# Nanobody replacements against a nucleotidyltransferase domain-containing protein

Target, a nucleotidyltransferase domain-containing protein: MKALEEEGKEELIEISKRALEKIGERLGIDYAIIFGSAVRGAVTAESDVDFGVKFKEIGKSTDLLKKIAGIKDAVEEKLKRDVDIVIMNGASLGLCYEIFSEGEVVFISNEERFFEEKIKVVTLYLDFKYYLERHWEEKMEKVLYGE

Starting nanobody (VHH): QVQLVESGGGLVQAGDSLRLSCAASGRTYRLYGMAWFRQAPGKEREFVAAILLFGDDTYYADSVRGRFTISKDNAKNTVNLRMNSLKSEDTAIYYCAATRDPRVALSTDPGDYQYWGQGTQVTVSS

Folding the sequences together gives this model.
């Protein structure tokens, strides 16, 4: 049972890579990352598959919607599953960090640009997390000790 | 797993203004568009306005164009409907809806929306 579930995850990743290989450059994808419950836990027939997609350029909303629909069509045809596309351009720092830390890369157009972006997001998130933890400690000191 | 909650309905006089809000929670990153629909007693649900969640594109039913404005606040995960110059025929339950399908963002067809709120009553008296 567990061996079949792990094989299902790796199969989803490999099929996703093949689906995006033919269209990624044409649709202006900078990178794409599979994530969510299908990557975290047991894969079932009812599991949704999530992709974080960064586009090289956002452009007009109607053009972006066509690109997203094209990715969805290509991947769903091969995976035989409903998928969700998360636009990473302009997504929150926390969501981007979650995708980078928990997901698996399935398309990269430029490795240097990808690693620069990942490092930037991770560094900013960890700095932000440190600031919040420090601020919380100072707030608790004021509550407890009146400073 | 997306929940939508409307607020801001009430009783107003013809000519008044009212602002409805729709708060989205859960996995909102799955959504591409949100819309307002309304349903008067004994009538079918009709489209009011729609907005894309990652751009500024909007679309309005002819009956409300120029009087209603749909807008969003990404920081609060809310979509708002500002209703000006209200008429008695605007009396209805107003529903917020959202779609996870990019092919039909801004659709006027209620069947293209997977998530719905419970509705908020707007009553416009003469």
């Amino acid at each position: 049972m567990k061996a079949l579930e792990e094989e299902g995850k790796e199969e989803l990743i490999e099929i996703s890579k093949r689906a995006l290989e033919k269209i990624g450059e044409r649709l202006g994808i900078d990178y794409a990352i599979i994530f969510g419950s299908a990557v975290r836990g047991a894969v079932t027939a009812e599991s949704d598959v999530d992709f974080g997609v960064k586009f090289k350029e956002i452009g007009k909303s109607t053009d972006l919607l066509k690109k997203i629909a094209g990715i969805k069509d290509a991947v769903e045809e091969k995976l035989k599953r409903d998928v969700d596309i998360v636009i990473m351009n302009g997504a929150s720092l926390g969501l981007c960090y979650e995708i980078f830390s928990e997901g698996e890369v399935v398309f990269i157009s430029n490795e240097e640009r990808f690693f620069e972006e990942k490092i930037k997001v991770v560094t900013l998130y960890l700095d932000f997390k440190y600031y919040l933890e420090r601020h919380w400690e100072e707030k608790m000191e004021k509550v407890l000790y009146g400073e | 797993q997306v929940q939508l909650v409307e607020s801001g309905g009430g009783l107003v006089q013809a000519g008044d203004s009212l602002r409805l809000s729709c708060a989205a929670s859960g996995r909102t990153y799955r959504l591409y568009g949100m819309a307002w629909f309304r349903q008067a007693p004994g009538k079918e649900r009709e489209f009011v306005a729609a907005i894309l969640l990652f751009g500024d594109d909007t679309y309005y039913a002819d009956s409300v164009r120029g009087r209603f404005t749909i807008s969003k606040d990404n920081a609060k995960n809310t979509v708002n409907l500002r209703m000006n110059s209200l008429k008695s025929e605007d009396t209805a339950i107003y529903y917020c809806a959202a779609t996870r399908d990019p092919r039909v963002a801004l659709s006027t067809d209620p069947g293209d929306y997977q998530y719905w709120g419970q509705g908020t009553q707007v009553t416009v008296s003469s």

The site on the target combines a largely hydrophobic helical face (Ser61, Thr62, Leu64, Leu65, Ile68, Ala69) with the strand from Asp84 to Ile87. Around them lie an acidic cluster (Asp48, Asp50, Asp84), the charged helix residues Lys72 and Asp73, a loop from Ile58 to Lys60, and the nonpolar Phe35 and Leu95. Numbering is sequential along each chain rather than by an antibody scheme.

All structures and binding outcomes here are computed predictions, with no affinity measurements behind them. Each variant is made from, and compared with, the best design so far, called the template.

## 1. Arg30 to Ser and Ala105 to Tyr

The nanobody's Arg30, in CDR1, forms salt bridges with target Asp48, Asp50 and Asp84, while Ala105, in CDR3, only grazes target Leu65. Together the replacements are predicted to stabilize the complex, and this variant becomes the template.

Ser30 rests against Asp84, and the nanobody's Arg27 picks up a salt bridge to that residue. Tyr105 lies on target Thr62 and Leu65. The ring may cover helix surface that alanine leaves open while Arg27 compensates for the lost charge, but neither replacement is tested alone.

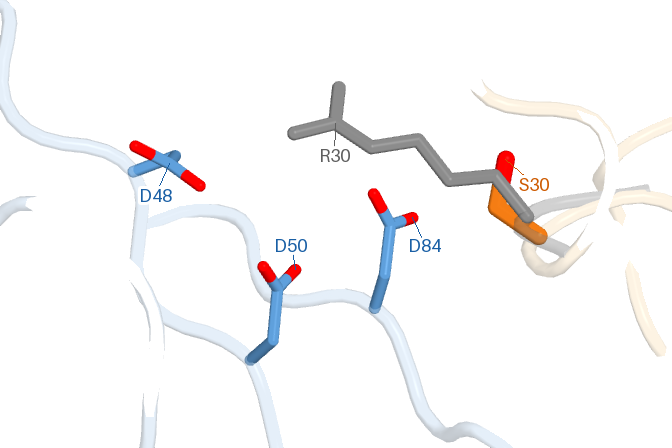
Arg30 to Ser beside target Asp48, Asp50 and Asp84, with the old side chain gray, the new one orange and target residues blue. The close-ups each come from a single predicted structure, whose polar contacts are dashed; a bond that most other predictions lack is treated as absent in the text.

## 2. Phe54 to Trp

Phe54, in CDR2, sits against target Leu64, Leu65 and Ile87. With tryptophan, predicted affinity is lower, and the template stays.

Trp54 keeps Ile87 and reaches target Gly90 but leaves both leucines, and the nanobody's Tyr105 loses Leu65. The larger ring probably fits less well between helix and strand.

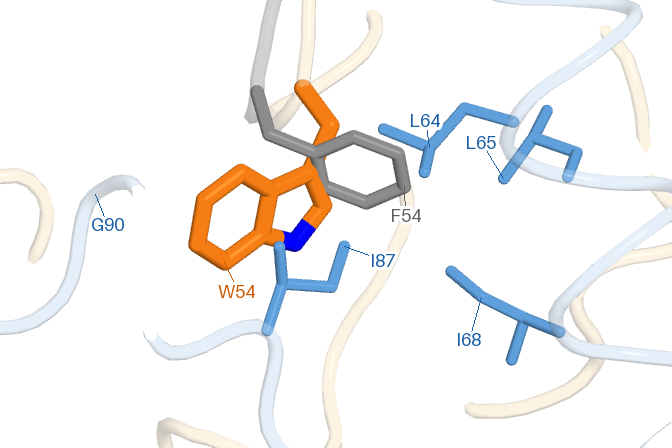
Phe54 to Trp, with target Leu64, Leu65, Ile68, Ile87 and Gly90.

## 3. Leu52 to Ile

Leu52, in CDR2, leans on target Leu65. The isoleucine variant is predicted to bind more tightly and takes over as the template.

Ile52 only brushes target Ser61 and Leu65, so its contacts do not explain the gain. Its branching near the backbone might help shape the loop.

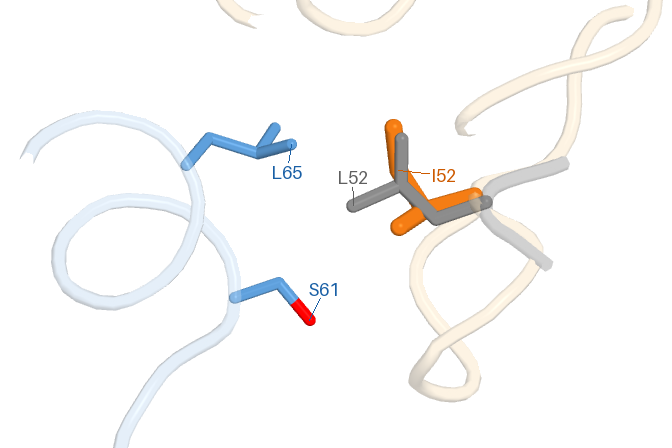
Leu52 to Ile, near target Ser61 and Leu65.

## 4. Tyr32 to Val

Tyr32, in CDR1, packs against target Leu65 and Ile68 and hydrogen-bonds to the backbone of Ile85. Valine is predicted to destabilize the complex severely and is not kept.

Val32 retains only Leu65, which the nanobody's Pro102 now also touches. This short, nonpolar side chain apparently cannot span the gap from helix to strand or supply the hydrogen bond.

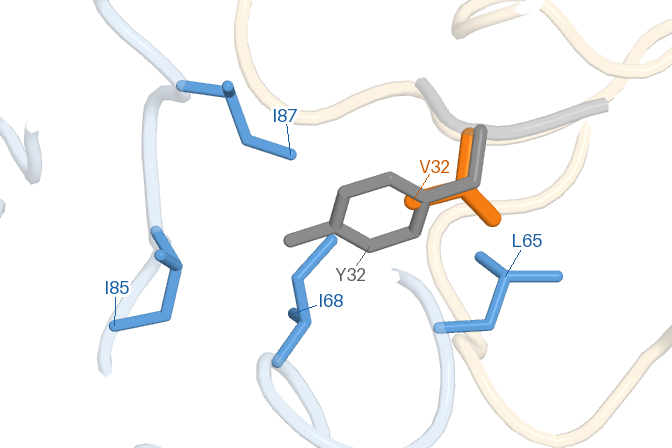
Tyr32 to Val, with target Leu65, Ile68, Ile85 and Ile87.

## 5. Pro102 to Val

Pro102, in CDR3, lies on target Ile68, Ala69 and Lys72. The valine variant scores far below the template, so proline stays.

Val102 holds Ile68 and Ala69 and trades Lys72 for Leu65, a modest shift for so large a loss. Proline's ring restricts the backbone and may hold CDR3 in a shape that matches the helix.

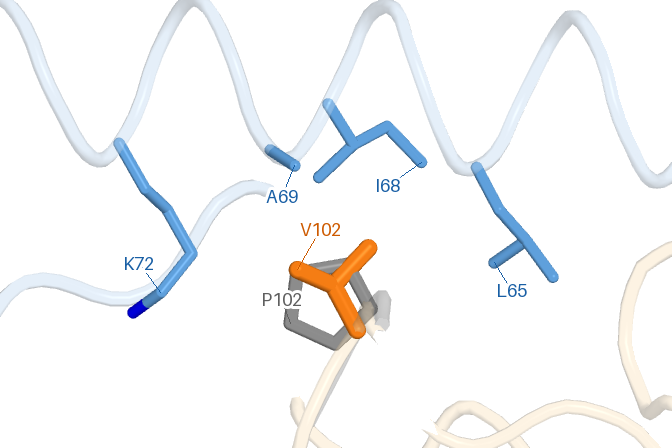
Pro102 to Val, against target Leu65, Ile68, Ala69 and Lys72.

## 6. Tyr32 to Ser and Phe54 to Tyr

The nanobody's Tyr32 links target Leu65 and Ile68 to the Ile85 backbone, and Phe54 touches target Ile87. The pair of replacements is predicted to be very harmful and is discarded.

The model finds no reliable placement for the nanobody, so new contacts cannot be read. Losing the ring at 32 is a plausible cause, though this variant cannot separate it from the added hydroxyl at 54.

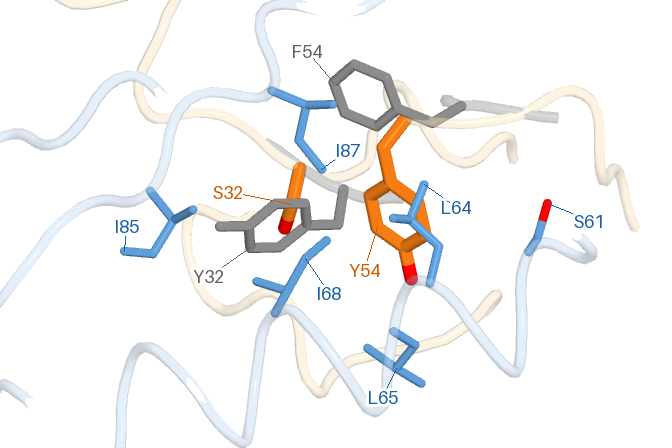
Tyr32 to Ser and Phe54 to Tyr, with target Ser61, Leu64, Leu65, Ile68, Ile85 and Ile87.

## 7. Pro102 to Trp

The template's Pro102 fits against target Ile68, Ala69 and Lys72. Predicted affinity is much lower with tryptophan, and the template is unchanged.

No dependable binding mode emerges. Tryptophan gives up proline's backbone constraint, as valine does, and may also be too bulky this close to the helix.

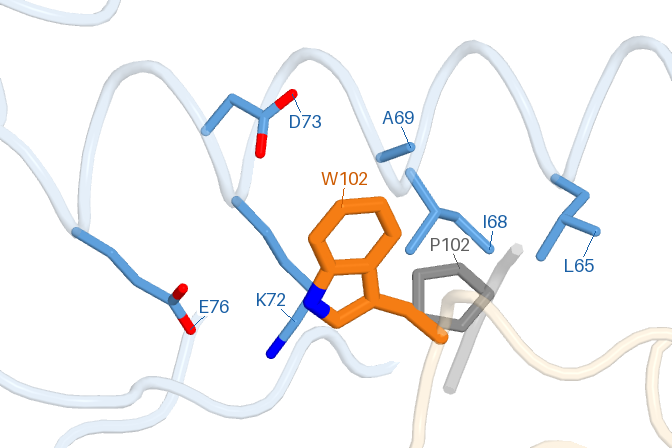
Pro102 to Trp, with target Leu65, Ile68, Ala69, Lys72, Asp73 and Glu76.

## 8. Tyr32 to Trp

The nanobody's Tyr32 combines packing on target Leu65 and Ile68 with its hydrogen bond to the Ile85 backbone. The tryptophan variant is predicted to bind far more weakly and is dropped.

Trp32 touches Leu65, Ile68, Ile85 and Ile87, but the hydrogen bond is gone, and the nanobody's Pro102 loses target Ala69. Broader hydrophobic contact does not seem to make up for tyrosine's shape and hydroxyl.

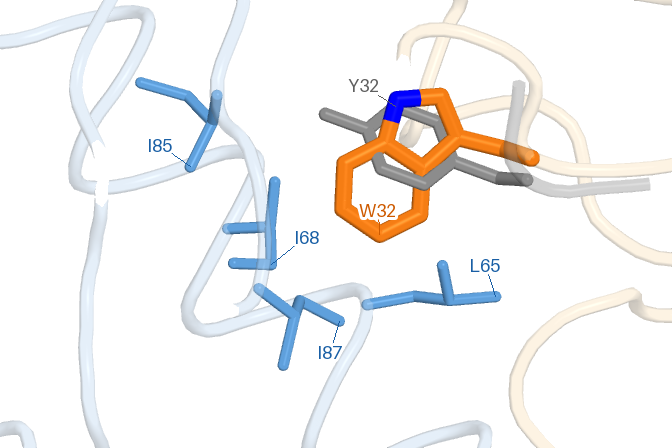
Tyr32 to Trp, among target Leu65, Ile68, Ile85 and Ile87.

## 9. Arg100 to Tyr and Pro102 to Phe

In CDR3, Arg100 forms salt bridges with target Asp82 and Asp84 while lying near the similarly charged Lys72. Pro102 rests on target Ile68, Ala69 and Lys72. This variant scores well below the template, a large loss, and is set aside.

Its docking is too uncertain to describe. Losing the salt bridges, losing the proline, or both could be responsible.

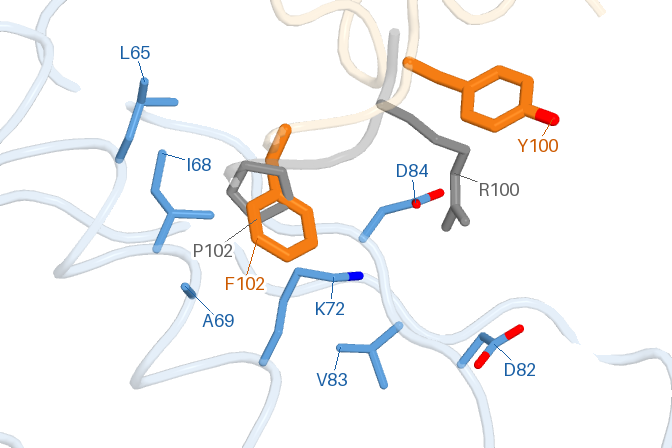
Arg100 to Tyr and Pro102 to Phe, with target residues including Ile68, Ala69, Lys72, Asp82 and Asp84.

## 10. Arg27 to Lys

Arg27, in CDR1, packs against target Asp48 and forms salt bridges with Asp48, Asp50 and Asp84. Lysine is predicted to be harmless but brings no clear gain, so the template keeps arginine.

Lys27 makes the same salt bridges without the packing on Asp48. The acidic cluster appears to accept either long, positive side chain.

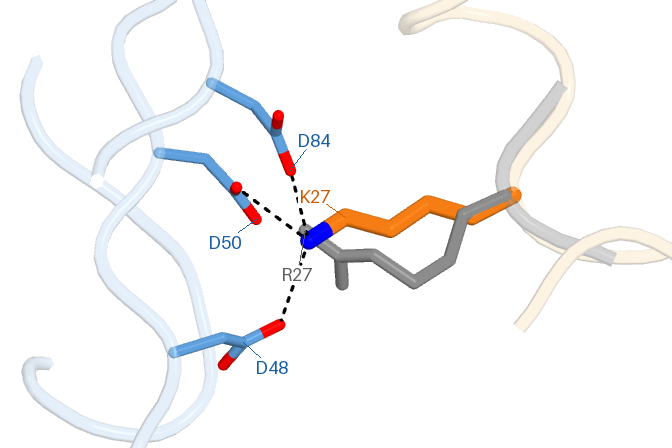
Arg27 to Lys, facing target Asp48, Asp50 and Asp84.

## 11. Tyr32 to Thr

In the template, Tyr32 contacts target Leu65, Ile68 and the Ile85 backbone. Threonine is predicted to destabilize the complex, and tyrosine remains.

Thr32 touches only Leu65, and its hydroxyl is presumably too close to its own backbone to reach the strand. The contacts do not explain why the loss is smaller than with valine.

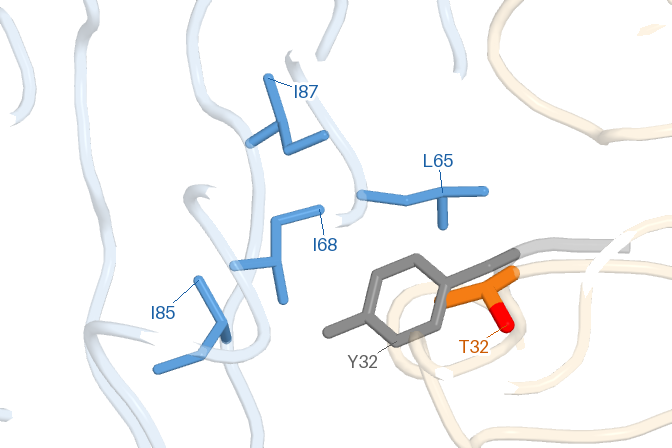
Tyr32 to Thr, with target Leu65, Ile68, Ile85 and Ile87.

## 12. Phe54 to Tyr

The template's Phe54 rests on target Ile87. The tyrosine variant is predicted to bind more weakly and is not carried forward.

Tyr54 still meets Ile87, and the nanobody's Ile52 now packs against target Leu65, so no lost contact accounts for the result. The hydroxyl gains no hydrogen bond to the target and may be a poor fit in these nonpolar surroundings.

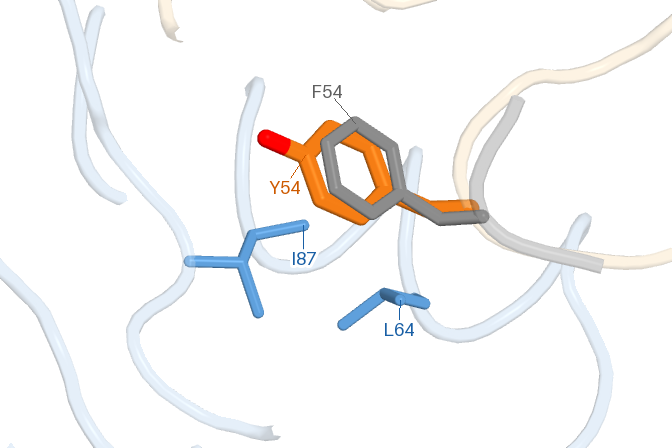
Phe54 to Tyr, beside target Leu64 and Ile87.

## 13. Gly55 to Lys

Gly55, in CDR2, makes only glancing contact with target Ser61. Lysine is predicted to be helpful, and this variant becomes the template.

Lys55 lies along target Ile58 and Ser61 and hydrogen-bonds to the backbone of Gly59. Elsewhere, the nanobody's Arg100 is no longer close to target Lys72. The gain plausibly comes from giving position 55 a side chain that can engage this edge of the site.

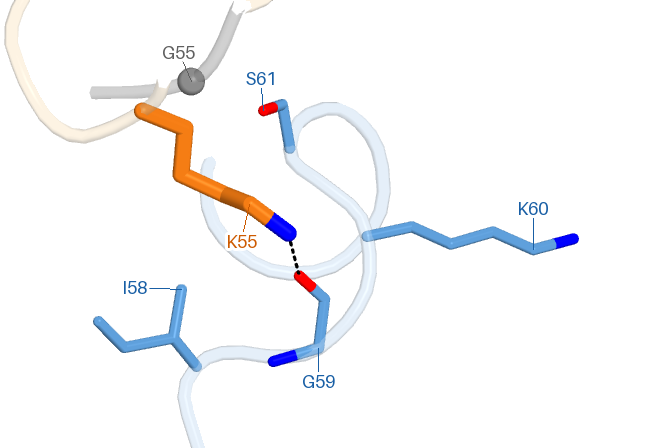
Gly55 to Lys, next to target Ile58, Gly59, Lys60 and Ser61.

## 14. Tyr32 to Arg

The nanobody's Tyr32 now packs against target Leu65, Ile68 and Ile87, with its hydrogen bond to the Ile85 backbone intact. Arginine leaves predicted affinity far lower, and the template stands.

The nanobody cannot be placed with confidence. Arginine can donate hydrogen bonds, but burying its charge among these aliphatic side chains is likely to be costly.

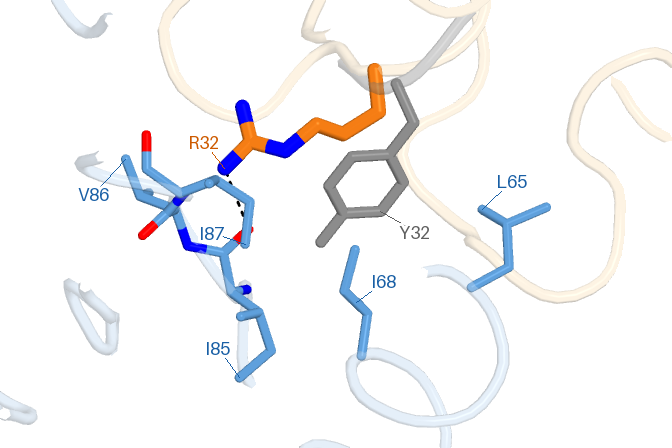
Tyr32 to Arg, with target Leu65, Ile68, Ile85, Val86 and Ile87.

## 15. Pro102 to Phe and Tyr105 to His

Both CDR3 residues lie on the target helix, Pro102 on Ile68, Ala69 and Lys72, and Tyr105 on Ser61, Thr62 and Leu65. The replacements are predicted to destabilize the complex greatly, and neither is kept.

No trustworthy arrangement is found. The other losses at 102 suggest that removing proline could suffice, so the effect of the smaller, more polar histidine is unknown.

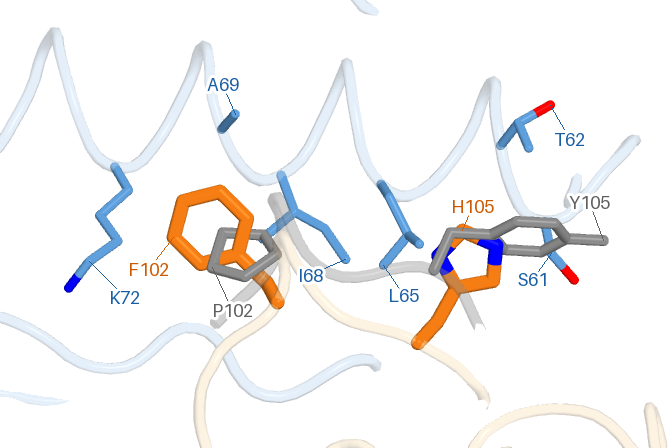
Pro102 to Phe and Tyr105 to His, along target Ser61, Thr62, Leu65, Ile68, Ala69 and Lys72.

## 16. Tyr32 to Arg and Asp57 to Asn

The nanobody's Tyr32 contacts target Leu65, Ile68, Ile87 and the Ile85 backbone, while Asp57, in CDR2, hydrogen-bonds to target Ser61. The variant falls far below the template in predicted binding and is discarded.

Its binding mode is unresolved. Arg32 alone has the same effect, so this variant says little about asparagine at 57.

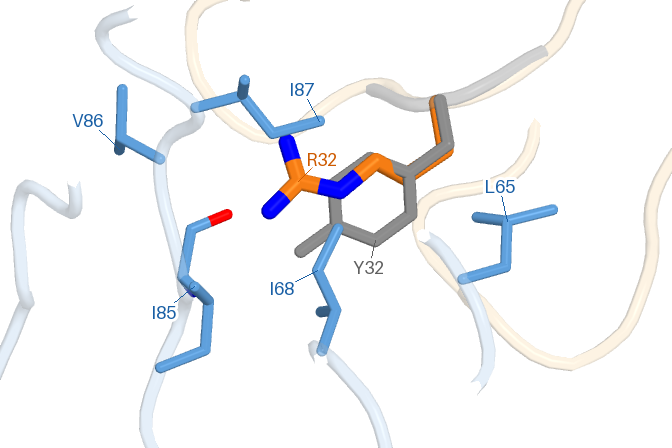
Tyr32 to Arg, with the variant laid onto the earlier design's pose, beside target Leu65, Ile68, Ile85, Val86 and Ile87.

## 17. Lys55 to Ser

The nanobody's Lys55 touches target Ile58 and Ser61 and hydrogen-bonds to the Gly59 backbone. With serine, predicted affinity is about the same, and the template retains lysine.

Ser55 hydrogen-bonds to Ser61 instead, and the nanobody's Arg100 is again near target Lys72. This suggests that lysine's advantage over glycine depends on neither its charge nor the shift at Arg100. A hydrogen bond at this edge, or simply a less flexible backbone, may be enough.

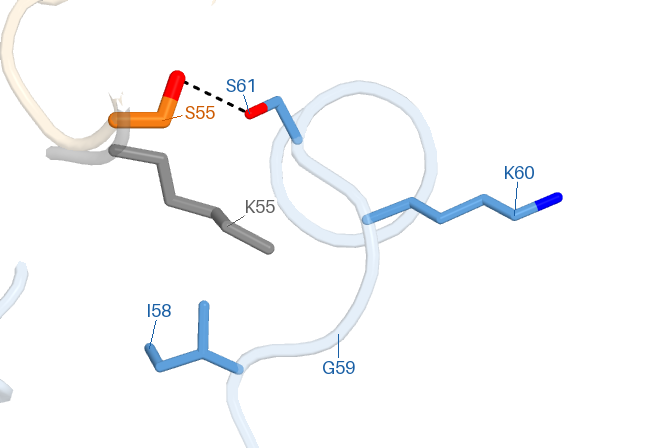
Lys55 to Ser, next to target Ile58, Gly59, Lys60 and Ser61.

## 18. Asp57 to Gly

The nanobody's Asp57 forms a hydrogen bond with target Ser61. Glycine is predicted to be very harmful, so aspartate stays.

The model no longer settles on a convincing complex. Glycine removes the hydrogen-bonding side chain and may also loosen CDR2, and either effect could contribute.

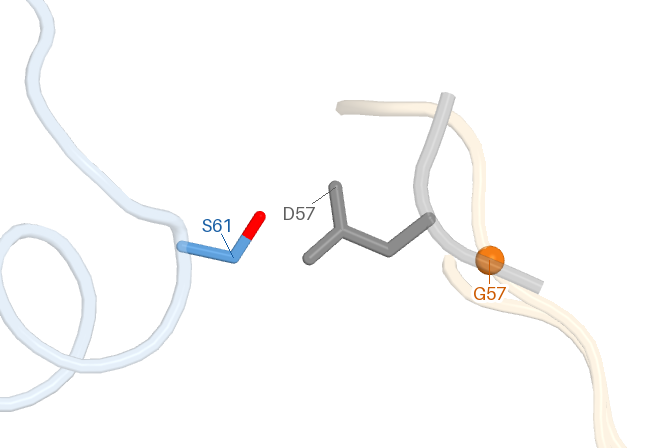
Asp57 to Gly, near target Ser61.

## The final design

The best design is variant 13, which carries Arg30 to Ser, Leu52 to Ile, Gly55 to Lys and Ala105 to Tyr. It is predicted to bind much more tightly than the starting nanobody, and its interface is modelled with confidence.

Final sequence: QVQLVESGGGLVQAGDSLRLSCAASGRTYSLYGMAWFRQAPGKEREFVAAIILFKDDTYYADSVRGRFTISKDNAKNTVNLRMNSLKSEDTAIYYCAATRDPRVYLSTDPGDYQYWGQGTQVTVSS

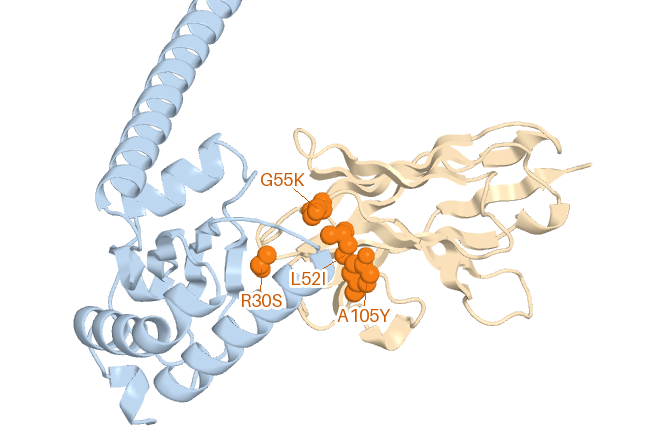
The whole final complex, with the target pale blue, the nanobody pale orange and side chains that differ from the start as orange spheres.

## What this target wants from a binder

At the center, the predictions favor Tyr32, which packs against target Leu65, Ile68 and Ile87 while hydrogen-bonding to the Ile85 backbone. They favor the plain aromatic ring of Phe54 nearby and the compact, rigid Pro102 against the helix. Asp57 is preferred over glycine opposite target Ser61.

At the edges, the predictions accept arginine or lysine at 27 to meet the target's acidic cluster, and lysine or serine at 55. They prefer isoleucine to leucine at 52, and support Ser30 and Tyr105 as a pair. The modelled interface also includes Tyr29 on target Phe35, Val86 and Leu95, and salt bridges from Arg100 to target Asp84 and Arg103 to target Asp73, though none of these nanobody residues is varied alone.

The predictions argue against smaller, bulkier or charged side chains at 32, larger rings or an added hydroxyl at 54, giving up proline at 102, and glycine at 55 or 57.